# Swapping side chains on a nanobody against a KaiB family protein

The target is an alphaproteobacterial member of the KaiB family, best known from the cyanobacterial circadian clock.

Target sequence: MSRGSTDRPFFHLHLFIAGETPGAERALAQRARLIEALGPGVAIEIVDILQSPAKAEAAGVIATPTLSDESRTPPRRIVGDLSDAAKVIEFFSLPRRSTSA

Starting nanobody: QVQLQESGGGLVQAGGSLRLSCAASGTVSSIYFMGWYRQAPGKERELVAGISRSGSTNYADSVKSRFTISRDNAKNTVYLQMNSLKPEDTAVYYCAALVLGKYLTLYWGQGTQVTVSS

Structure prediction before any mutation:
Amino acid sequence: MSRGSTDRPFFHLHLFIAGETPGAERALAQRARLIEALGPGVAIEIVDILQSPAKAEAAGVIATPTLSDESRTPPRRIVGDLSDAAKVIEFFSLPRRSTSA
Amino acid sequence: QVQLQESGGGLVQAGGSLRLSCAASGTVSSIYFMGWYRQAPGKERELVAGISRSGSTNYADSVKSRFTISRDNAKNTVYLQMNSLKPEDTAVYYCAALVLGKYLTLYWGQGTQVTVSS
């Protein structure tokens, strides 16, 4: 596939969290671990629902943490536990980080 | 579950004051944040003032020094004292509470209208 003049992600997910709470802190740590396992072209944007309630409303997100792919109809979401990076990657069909010798 | 009931809205002349109240009921022991948001016609709902479980407060720049948020833990009630009101403060004001159950969930009141006439 062509390497265009822009390197925008092919996968754009939103991680909805709520403020500076233990649940939000865990979700952010889980996001960081997930990113370590991901290949190129994936972005996971953080949305704090206390600061951006309109984004949560537009997405229909009531509970946090929620990881969501809003590019699909219907959106695909995982609510709560994001600790199993392999499950998250499989659920969203995300590219894995390649290992090369 | 948490239910929120706002009161105290109304019509006031510019330069006047109003005090909003929001009483929480239900499973209130797990509230991590309560706050006031407002939504003017054609605009997105925006945070006005919030108070965390620890008592830390946060204000929108447009209301600093004029609005004060406070909390009565015994009544599970938050208040918004609004002084030096301006026509631009006209909006529906919503109470919100962030509650820990299985997940963190943001609950909303039904809103109370504040109208500031020039």

The site on the target runs from Ala18 to Gly23, and also takes in Ile49 to Ala54, the loop from Ile62 to Thr64, and Val79 and Gly80. Both chains are numbered sequentially, without an antibody numbering scheme. The nanobody meets this surface with CDR1 (Tyr32, Phe33), CDR3 (Leu98, Tyr103 to Leu106) and its framework (Tyr37, Trp108).

Every structure here is predicted, and every outcome is computed from those structures rather than measured. Each step makes swaps in the template, the best nanobody so far, and is judged against it.

1. What does Leu98Pro/Tyr103Gly/Thr105Ser do to CDR3? Leu98 rests on the target's Ala18 and Leu50, Tyr103 on its Ala63, Val79 and Gly80, and Thr105 on its Ile62. The calculation strongly disfavors the variant and finds no reliable pose. Lost packing and an altered loop shape are both plausible causes.

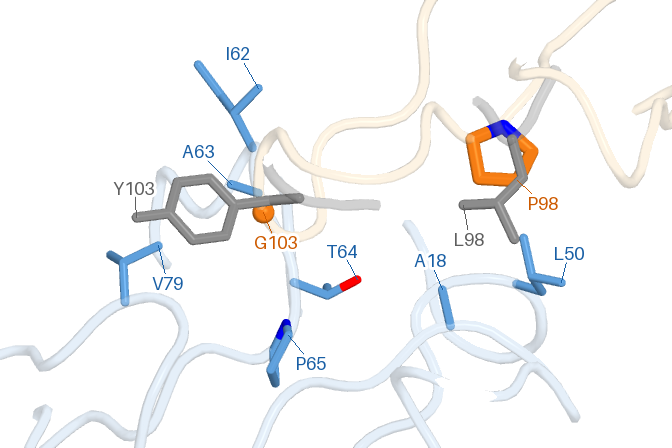
Tyr103Gly and Leu98Pro laid onto the template's pose near Ala18, Leu50, Ala63 and Val79, with old side chains gray, new ones orange and target residues blue. In every panel, a dashed line is a polar contact in that particular model; the discussion ignores those that don't recur across predictions.

2. How does Tyr103Phe/Leu104Ile fare? Tyr103 covers the target's Ala63, Val79 and Gly80, while Leu104 touches Ala18 and Thr21 and hydrogen-bonds through its backbone to Thr64. Predicted affinity is lower. Phe103 keeps the same partners, and Ile104 trades Ala18 for Gly23. The missing hydroxyl or the branching beside the backbone could be responsible.

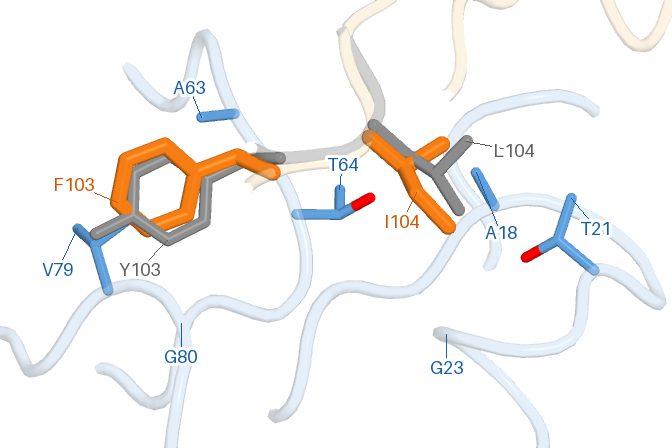
Leu104Ile and Tyr103Phe beside the target's Thr21, Gly23, Ala63 and Val79.

3. What about Thr57Ile/Leu104Phe? Thr57, in CDR2, has no lasting contact with the target, and Leu104 lies against Ala18 and Thr21. This variant is predicted to bind more tightly and becomes the template. Phe104 gives up Ala18 but keeps Thr21 and the Thr64 bonds, while Ile57 stays off the interface. A flat ring may suit the surface around Thr21, though neither swap is tested alone.

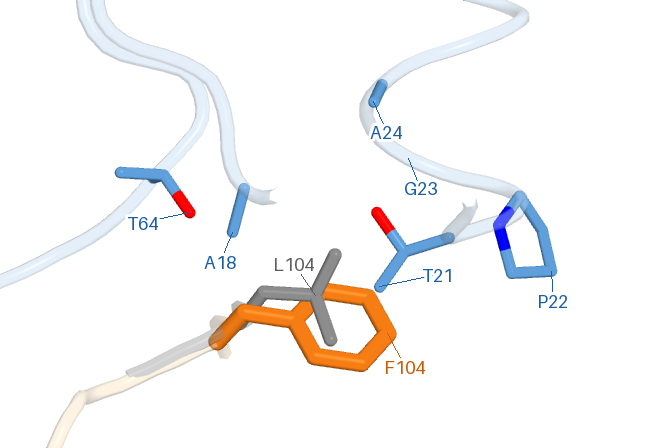
Leu104Phe near the target's Ala18, Thr21, Gly23 and Thr64.

4. What happens with Tyr103Ile? The tyrosine spans the target's Ala63, Val79 and Gly80. Predicted affinity is much lower. Ile103 misses Gly80, and although the nanobody's Tyr32 gains Thr21 and Pro22, its Tyr37 and Leu98 stop packing against Leu50. The short, branched side chain seems to shift how the whole nanobody sits.

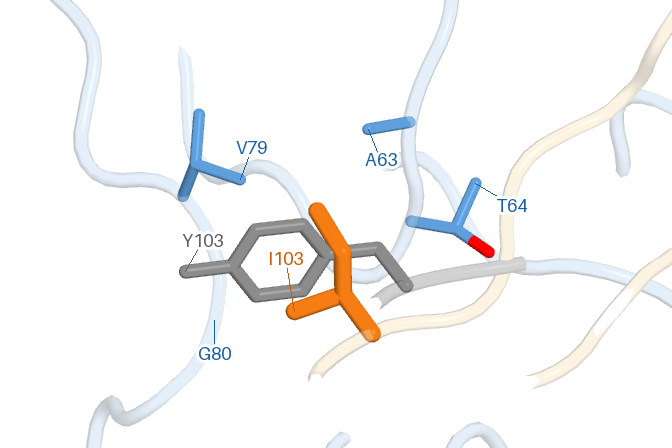
Tyr103Ile against the target's Ala63, Val79 and Gly80.

5. Where does Tyr103Val/Leu106Asn lead? Tyr103 lies on the target's Ala63, Val79 and Gly80, and Leu106 on its Leu50. The pair is heavily disfavored by the calculation, with no dependable placement of the nanobody. Both swaps take away nonpolar surface, so either might be the cause.

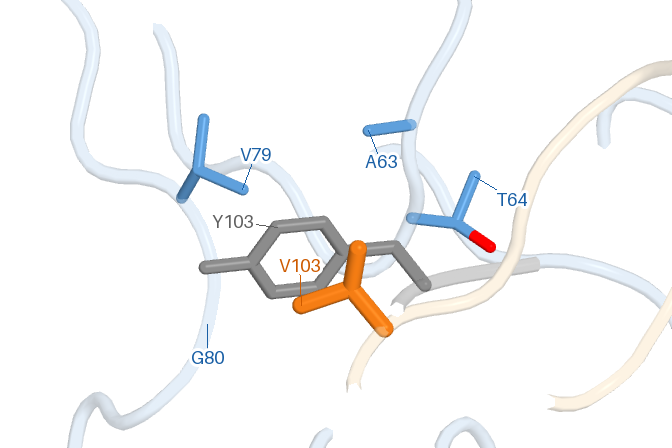
Tyr103Val beside the target's Ala63, Thr64, Val79 and Gly80.

6. And Leu106Asn alone? The nanobody's leucine meets the target's Leu50. The variant is predicted to bind far more weakly, again without a trustworthy pose, so this swap could account for step 5 by itself. Burying an amide against a leucine probably costs it hydrogen bonds to water with nothing in return.

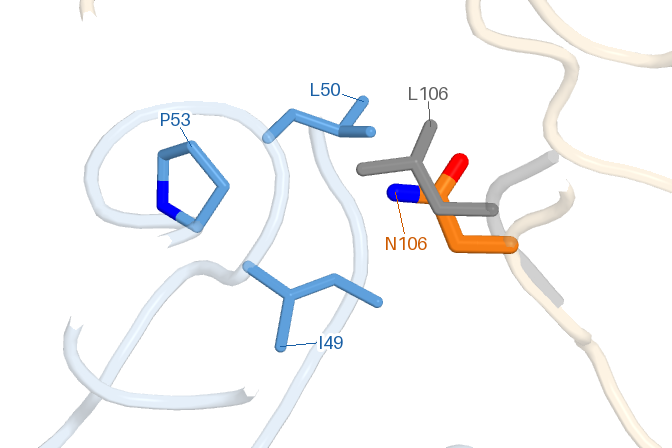
Leu106Asn near the target's Ile49, Leu50 and Pro53.

7. What comes of Tyr103Asn/Phe104Asn? The two rings cover the target's Ala63, Val79 and Gly80, and its Thr21, respectively. Predicted affinity falls. Asn103 only grazes its patch, while Asn104 hydrogen-bonds to Thr21 and keeps the backbone bonds to Thr64. The new polar contact apparently cannot repay the lost ring packing.

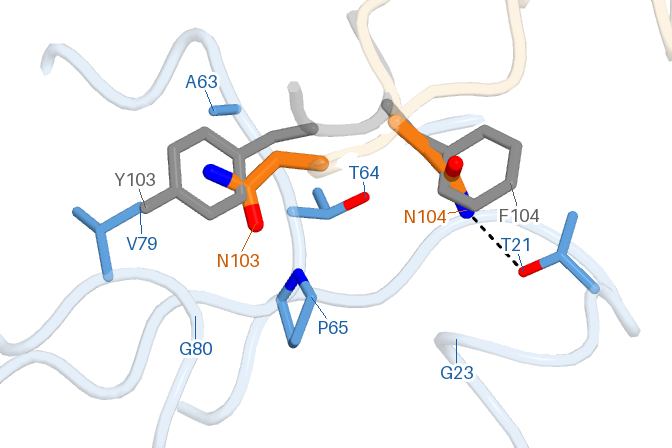
Phe104Asn and Tyr103Asn near the target's Thr21, Ala63, Thr64 and Val79.

8. How does the calculation treat Leu98Ile/Phe104Ser? Leu98 touches the target's Ala18 and Leu50, and Phe104 its Thr21. The variant is disfavored. Ile98 keeps both partners, but Ser104 retains only the backbone bonds to Thr64, and the nanobody's Leu106 leaves Leu50 while gaining a backbone bond to Ile62. Thinner packing is a likely reason.

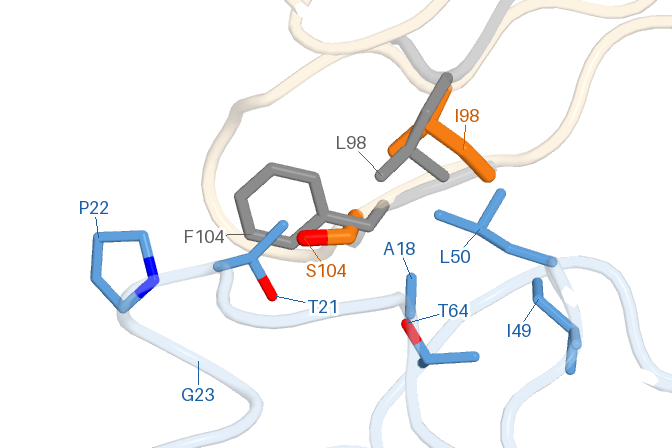
Phe104Ser and Leu98Ile near the target's Ala18, Thr21, Leu50 and Thr64.

9. What is the effect of Leu98Lys? The leucine sits against the target's Ala18 and Leu50. Predicted affinity drops sharply, and no convincing complex emerges. Those nonpolar neighbors presumably offer nothing to offset the burial of a charge.

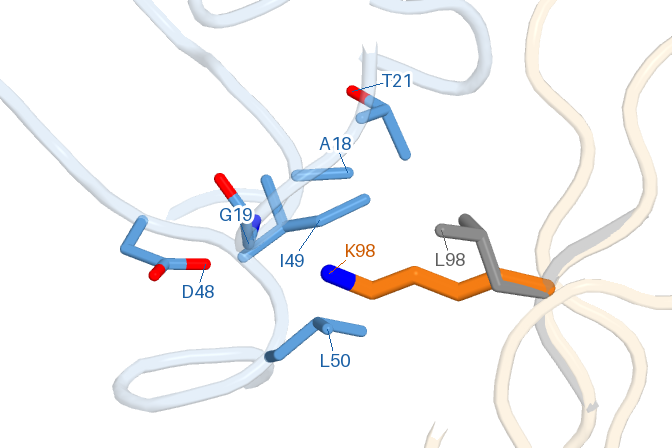
Leu98Lys laid onto the template's pose, near the target's Ala18, Asp48 and Leu50.

10. What does Phe33Met/Ser54Arg/Thr105Lys bring? Phe33 contacts the target's Leu50, Ser54 makes no consistent contact, and Thr105 here hydrogen-bonds to the backbone of Ile62. The trio is predicted to bind much more weakly. Met33 still reaches Leu50, Arg54 finds no partner, and Lys105 leans on Ala63 without the Ile62 bond. The lost ring, the lost bond and the added positive charge are all suspects.

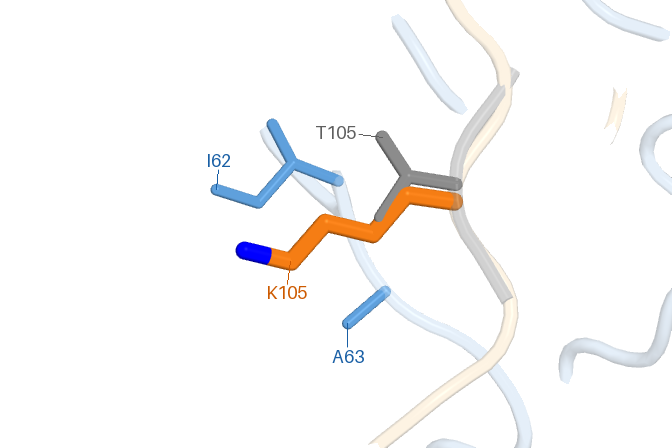
Thr105Lys beside the target's Ile62 and Ala63.

11. How about Ser56Asn/Leu98Val/Phe104Trp? Ser56 is off the interface, Leu98 meets the target's Ala18 and Leu50, and Phe104 meets Thr21. The calculation disfavors this set by a wide margin. Asn56 stays clear, Val98 keeps both partners, and Trp104 spreads over Thr21, Pro22 and Gly23. Tryptophan may be too bulky here, but the contacts do not explain the loss.

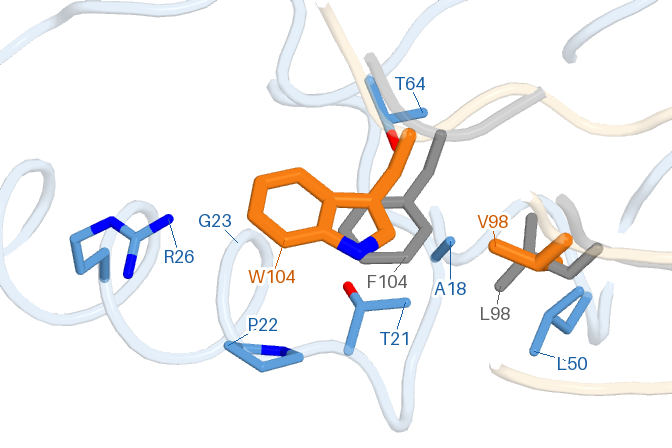
Phe104Trp and Leu98Val near the target's Ala18, Thr21, Pro22, Gly23 and Leu50.

12. What follows from Phe33Ile/Phe104His? Phe33 rests on the target's Leu50, and Phe104 on its Thr21. Predicted affinity is far lower. His104 keeps Thr21 and adds a hydrogen bond to the Gly23 backbone, but Ile33 scarcely reaches Leu50, and the nanobody's Tyr37 no longer packs there. A looser hold on Leu50 may outweigh the new bond.

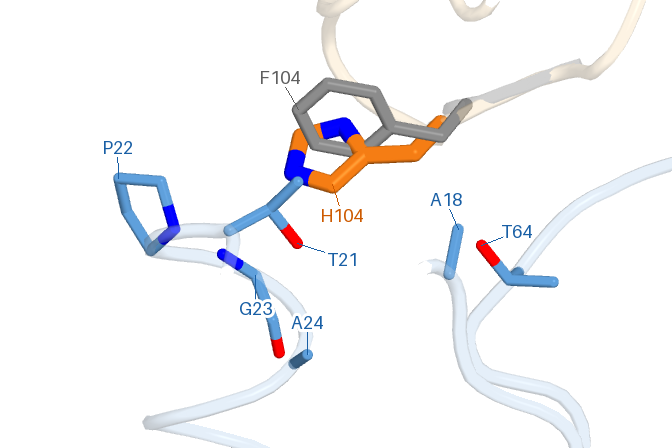
Phe104His near the target's Thr21, Gly23 and Thr64.

13. Does Leu100Glu matter? Leu100 lies in CDR3 and has no persistent contact with the target. The swap is favored by the calculation and joins the template. Glu100 makes no steady contact either, though the nanobody's Tyr32 gains Pro22. A charged side chain may suit a water-facing spot, but the contacts leave the reason unclear.

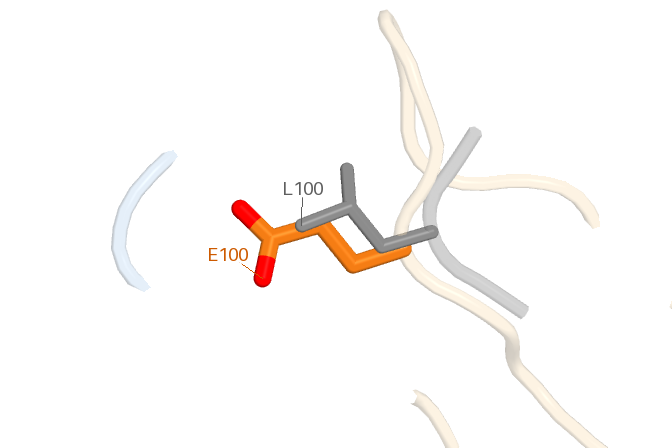
Leu100Glu, with no target residue close enough to be drawn.

14. What changes with Tyr32Pro/Leu98Val? Tyr32 touches the target's Thr21 and Pro22, and Leu98 its Ala18 and Leu50. Predicted affinity is about the same, so the template stands. Pro32 keeps only Thr21, Val98 keeps both partners, and the nanobody's Phe104 picks up Pro22, while Leu106 trades Leu50 for a backbone bond to Ile62. Valine looks tolerable at 98, at least in this company.

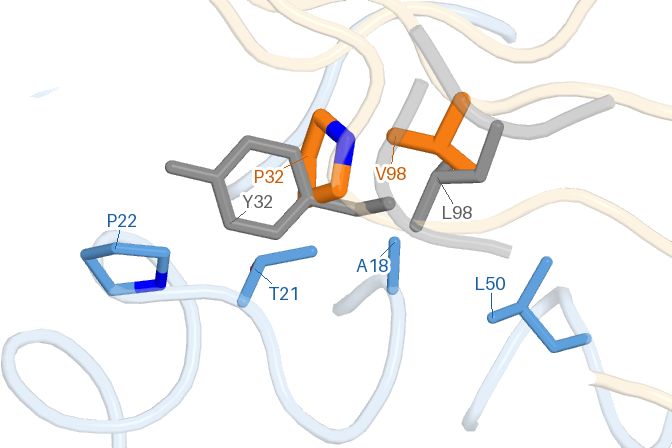
Leu98Val and Tyr32Pro near the target's Ala18, Thr21, Pro22 and Leu50.

15. What does Phe104Tyr do? In this template the ring lies on the target's Thr21 and Gly23, with its backbone bonded to Thr64. The calculation is essentially indifferent, and phenylalanine stays. Tyr104 makes the same contacts, suggesting that the ring does the work and the hydroxyl adds little.

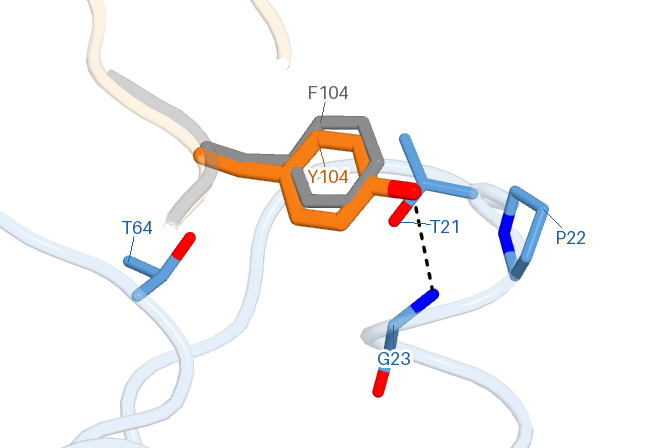
Phe104Tyr beside the target's Thr21, Gly23 and Thr64.

16. How does Tyr103Met compare? The tyrosine again starts on the target's Ala63, Val79 and Gly80. The variant is predicted to bind more weakly, even though Met103 keeps those partners and adds Thr64 and Pro65. A flexible chain may pay more to settle on this patch than a rigid ring does.

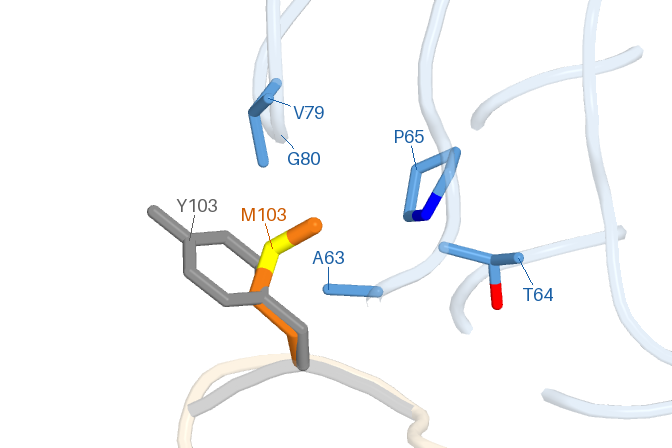
Tyr103Met among the target's Ala63, Thr64, Pro65, Val79 and Gly80.

17. What results from Phe33Trp/Phe104Tyr/Thr105Ile? Phe33 touches the target's Leu50, Phe104 its Thr21 and Gly23, and Thr105 its Ile62. Predicted affinity is higher, and all three swaps enter the template. Trp33 and Tyr104 keep their partners, while Ile105 covers both Ile62 and Ala63. Since Phe104Tyr alone was neutral, the gain probably comes from more nonpolar surface at 33, 105 or both.

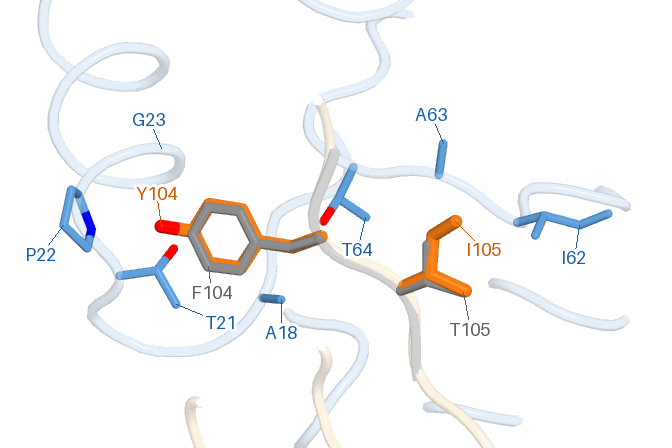
Phe104Tyr and Thr105Ile near the target's Thr21, Gly23, Ile62 and Ala63.

18. Where does Tyr103Asn/Tyr104Gln land? Tyr103 covers the target's Ala63, Val79 and Gly80, and Tyr104 its Thr21 and Gly23. The calculation disfavors the pair. Asn103 merely brushes the surface, and Gln104 still bonds to Thr64 but leaves Thr21 and Gly23. As in step 7, amides seem to be poor substitutes for these rings.

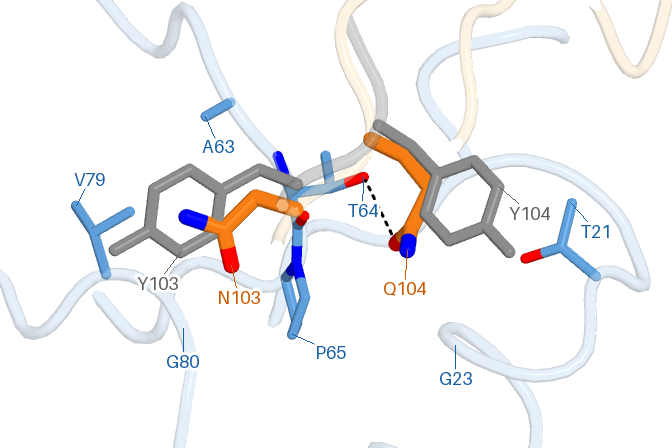
Tyr104Gln and Tyr103Asn near the target's Thr21, Gly23, Ala63 and Thr64.

19. What about Tyr103Phe/Tyr104Ser/Leu106Tyr? The tyrosines occupy the same target patches as in step 18, and Leu106 meets Leu50. Predicted affinity is much lower. Phe103 keeps its partners and Tyr106 reaches Ile49 as well as Leu50, but Ser104 loses Thr21 and Gly23, and the nanobody's Tyr32 and Ile105 lose Thr21 and Ala63, respectively. The missing ring at 104 or crowding at 106 could be to blame.

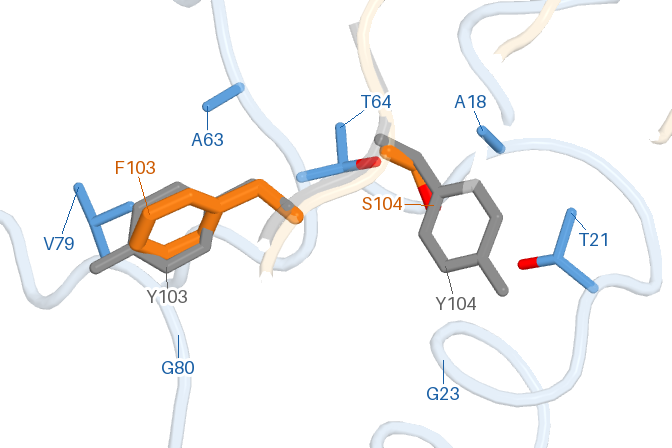
Tyr104Ser and Tyr103Phe near the target's Thr21, Gly23, Ala63 and Val79.

The best design is the template from step 17, which differs from the start by Phe33Trp/Thr57Ile/Leu100Glu/Leu104Tyr/Thr105Ile. It is predicted to bind far more tightly than the starting nanobody, with a confidently modelled interface.

Final nanobody: QVQLQESGGGLVQAGGSLRLSCAASGTVSSIYWMGWYRQAPGKERELVAGISRSGSINYADSVKSRFTISRDNAKNTVYLQMNSLKPEDTAVYYCAALVEGKYYILYWGQGTQVTVSS

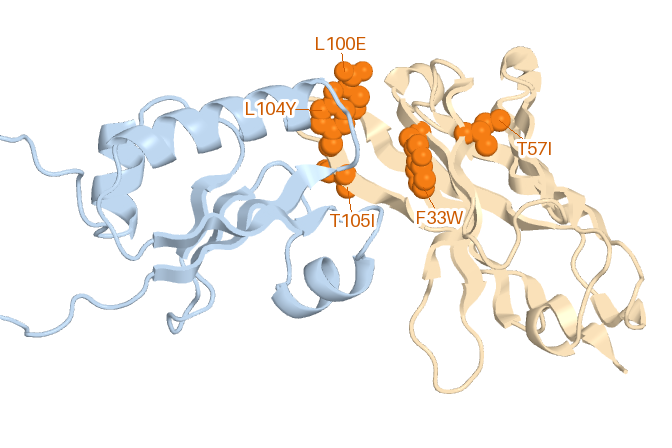
The final complex, with the target pale blue, the nanobody pale orange and the side chains that differ from the start as orange spheres.

For this target, the predictions favor a largely nonpolar grip on Leu50. The nanobody supplies it with an aromatic ring at 33 and leucines at 98 and 106, while Tyr37 bonds to the Leu50 backbone and joins Trp108 on the target's Pro53.

Along CDR3, they favor tyrosine at 103 over the target's Ala63, Val79 and Gly80, and phenylalanine or tyrosine at 104 over Thr21 and Gly23, with the backbone bonded to Thr64. Isoleucine at 105, against Ile62 and Ala63, is favored as part of a group of swaps, and glutamate is preferred to leucine at 100, off the interface.

The clearest things to avoid are lysine at 98, asparagine at 106, and isoleucine or methionine at 103. Small or polar replacements for the rings at 103 and 104 are also disfavored, though they appear only in combinations. Extra contacts or a new hydrogen bond do not by themselves raise predicted affinity here.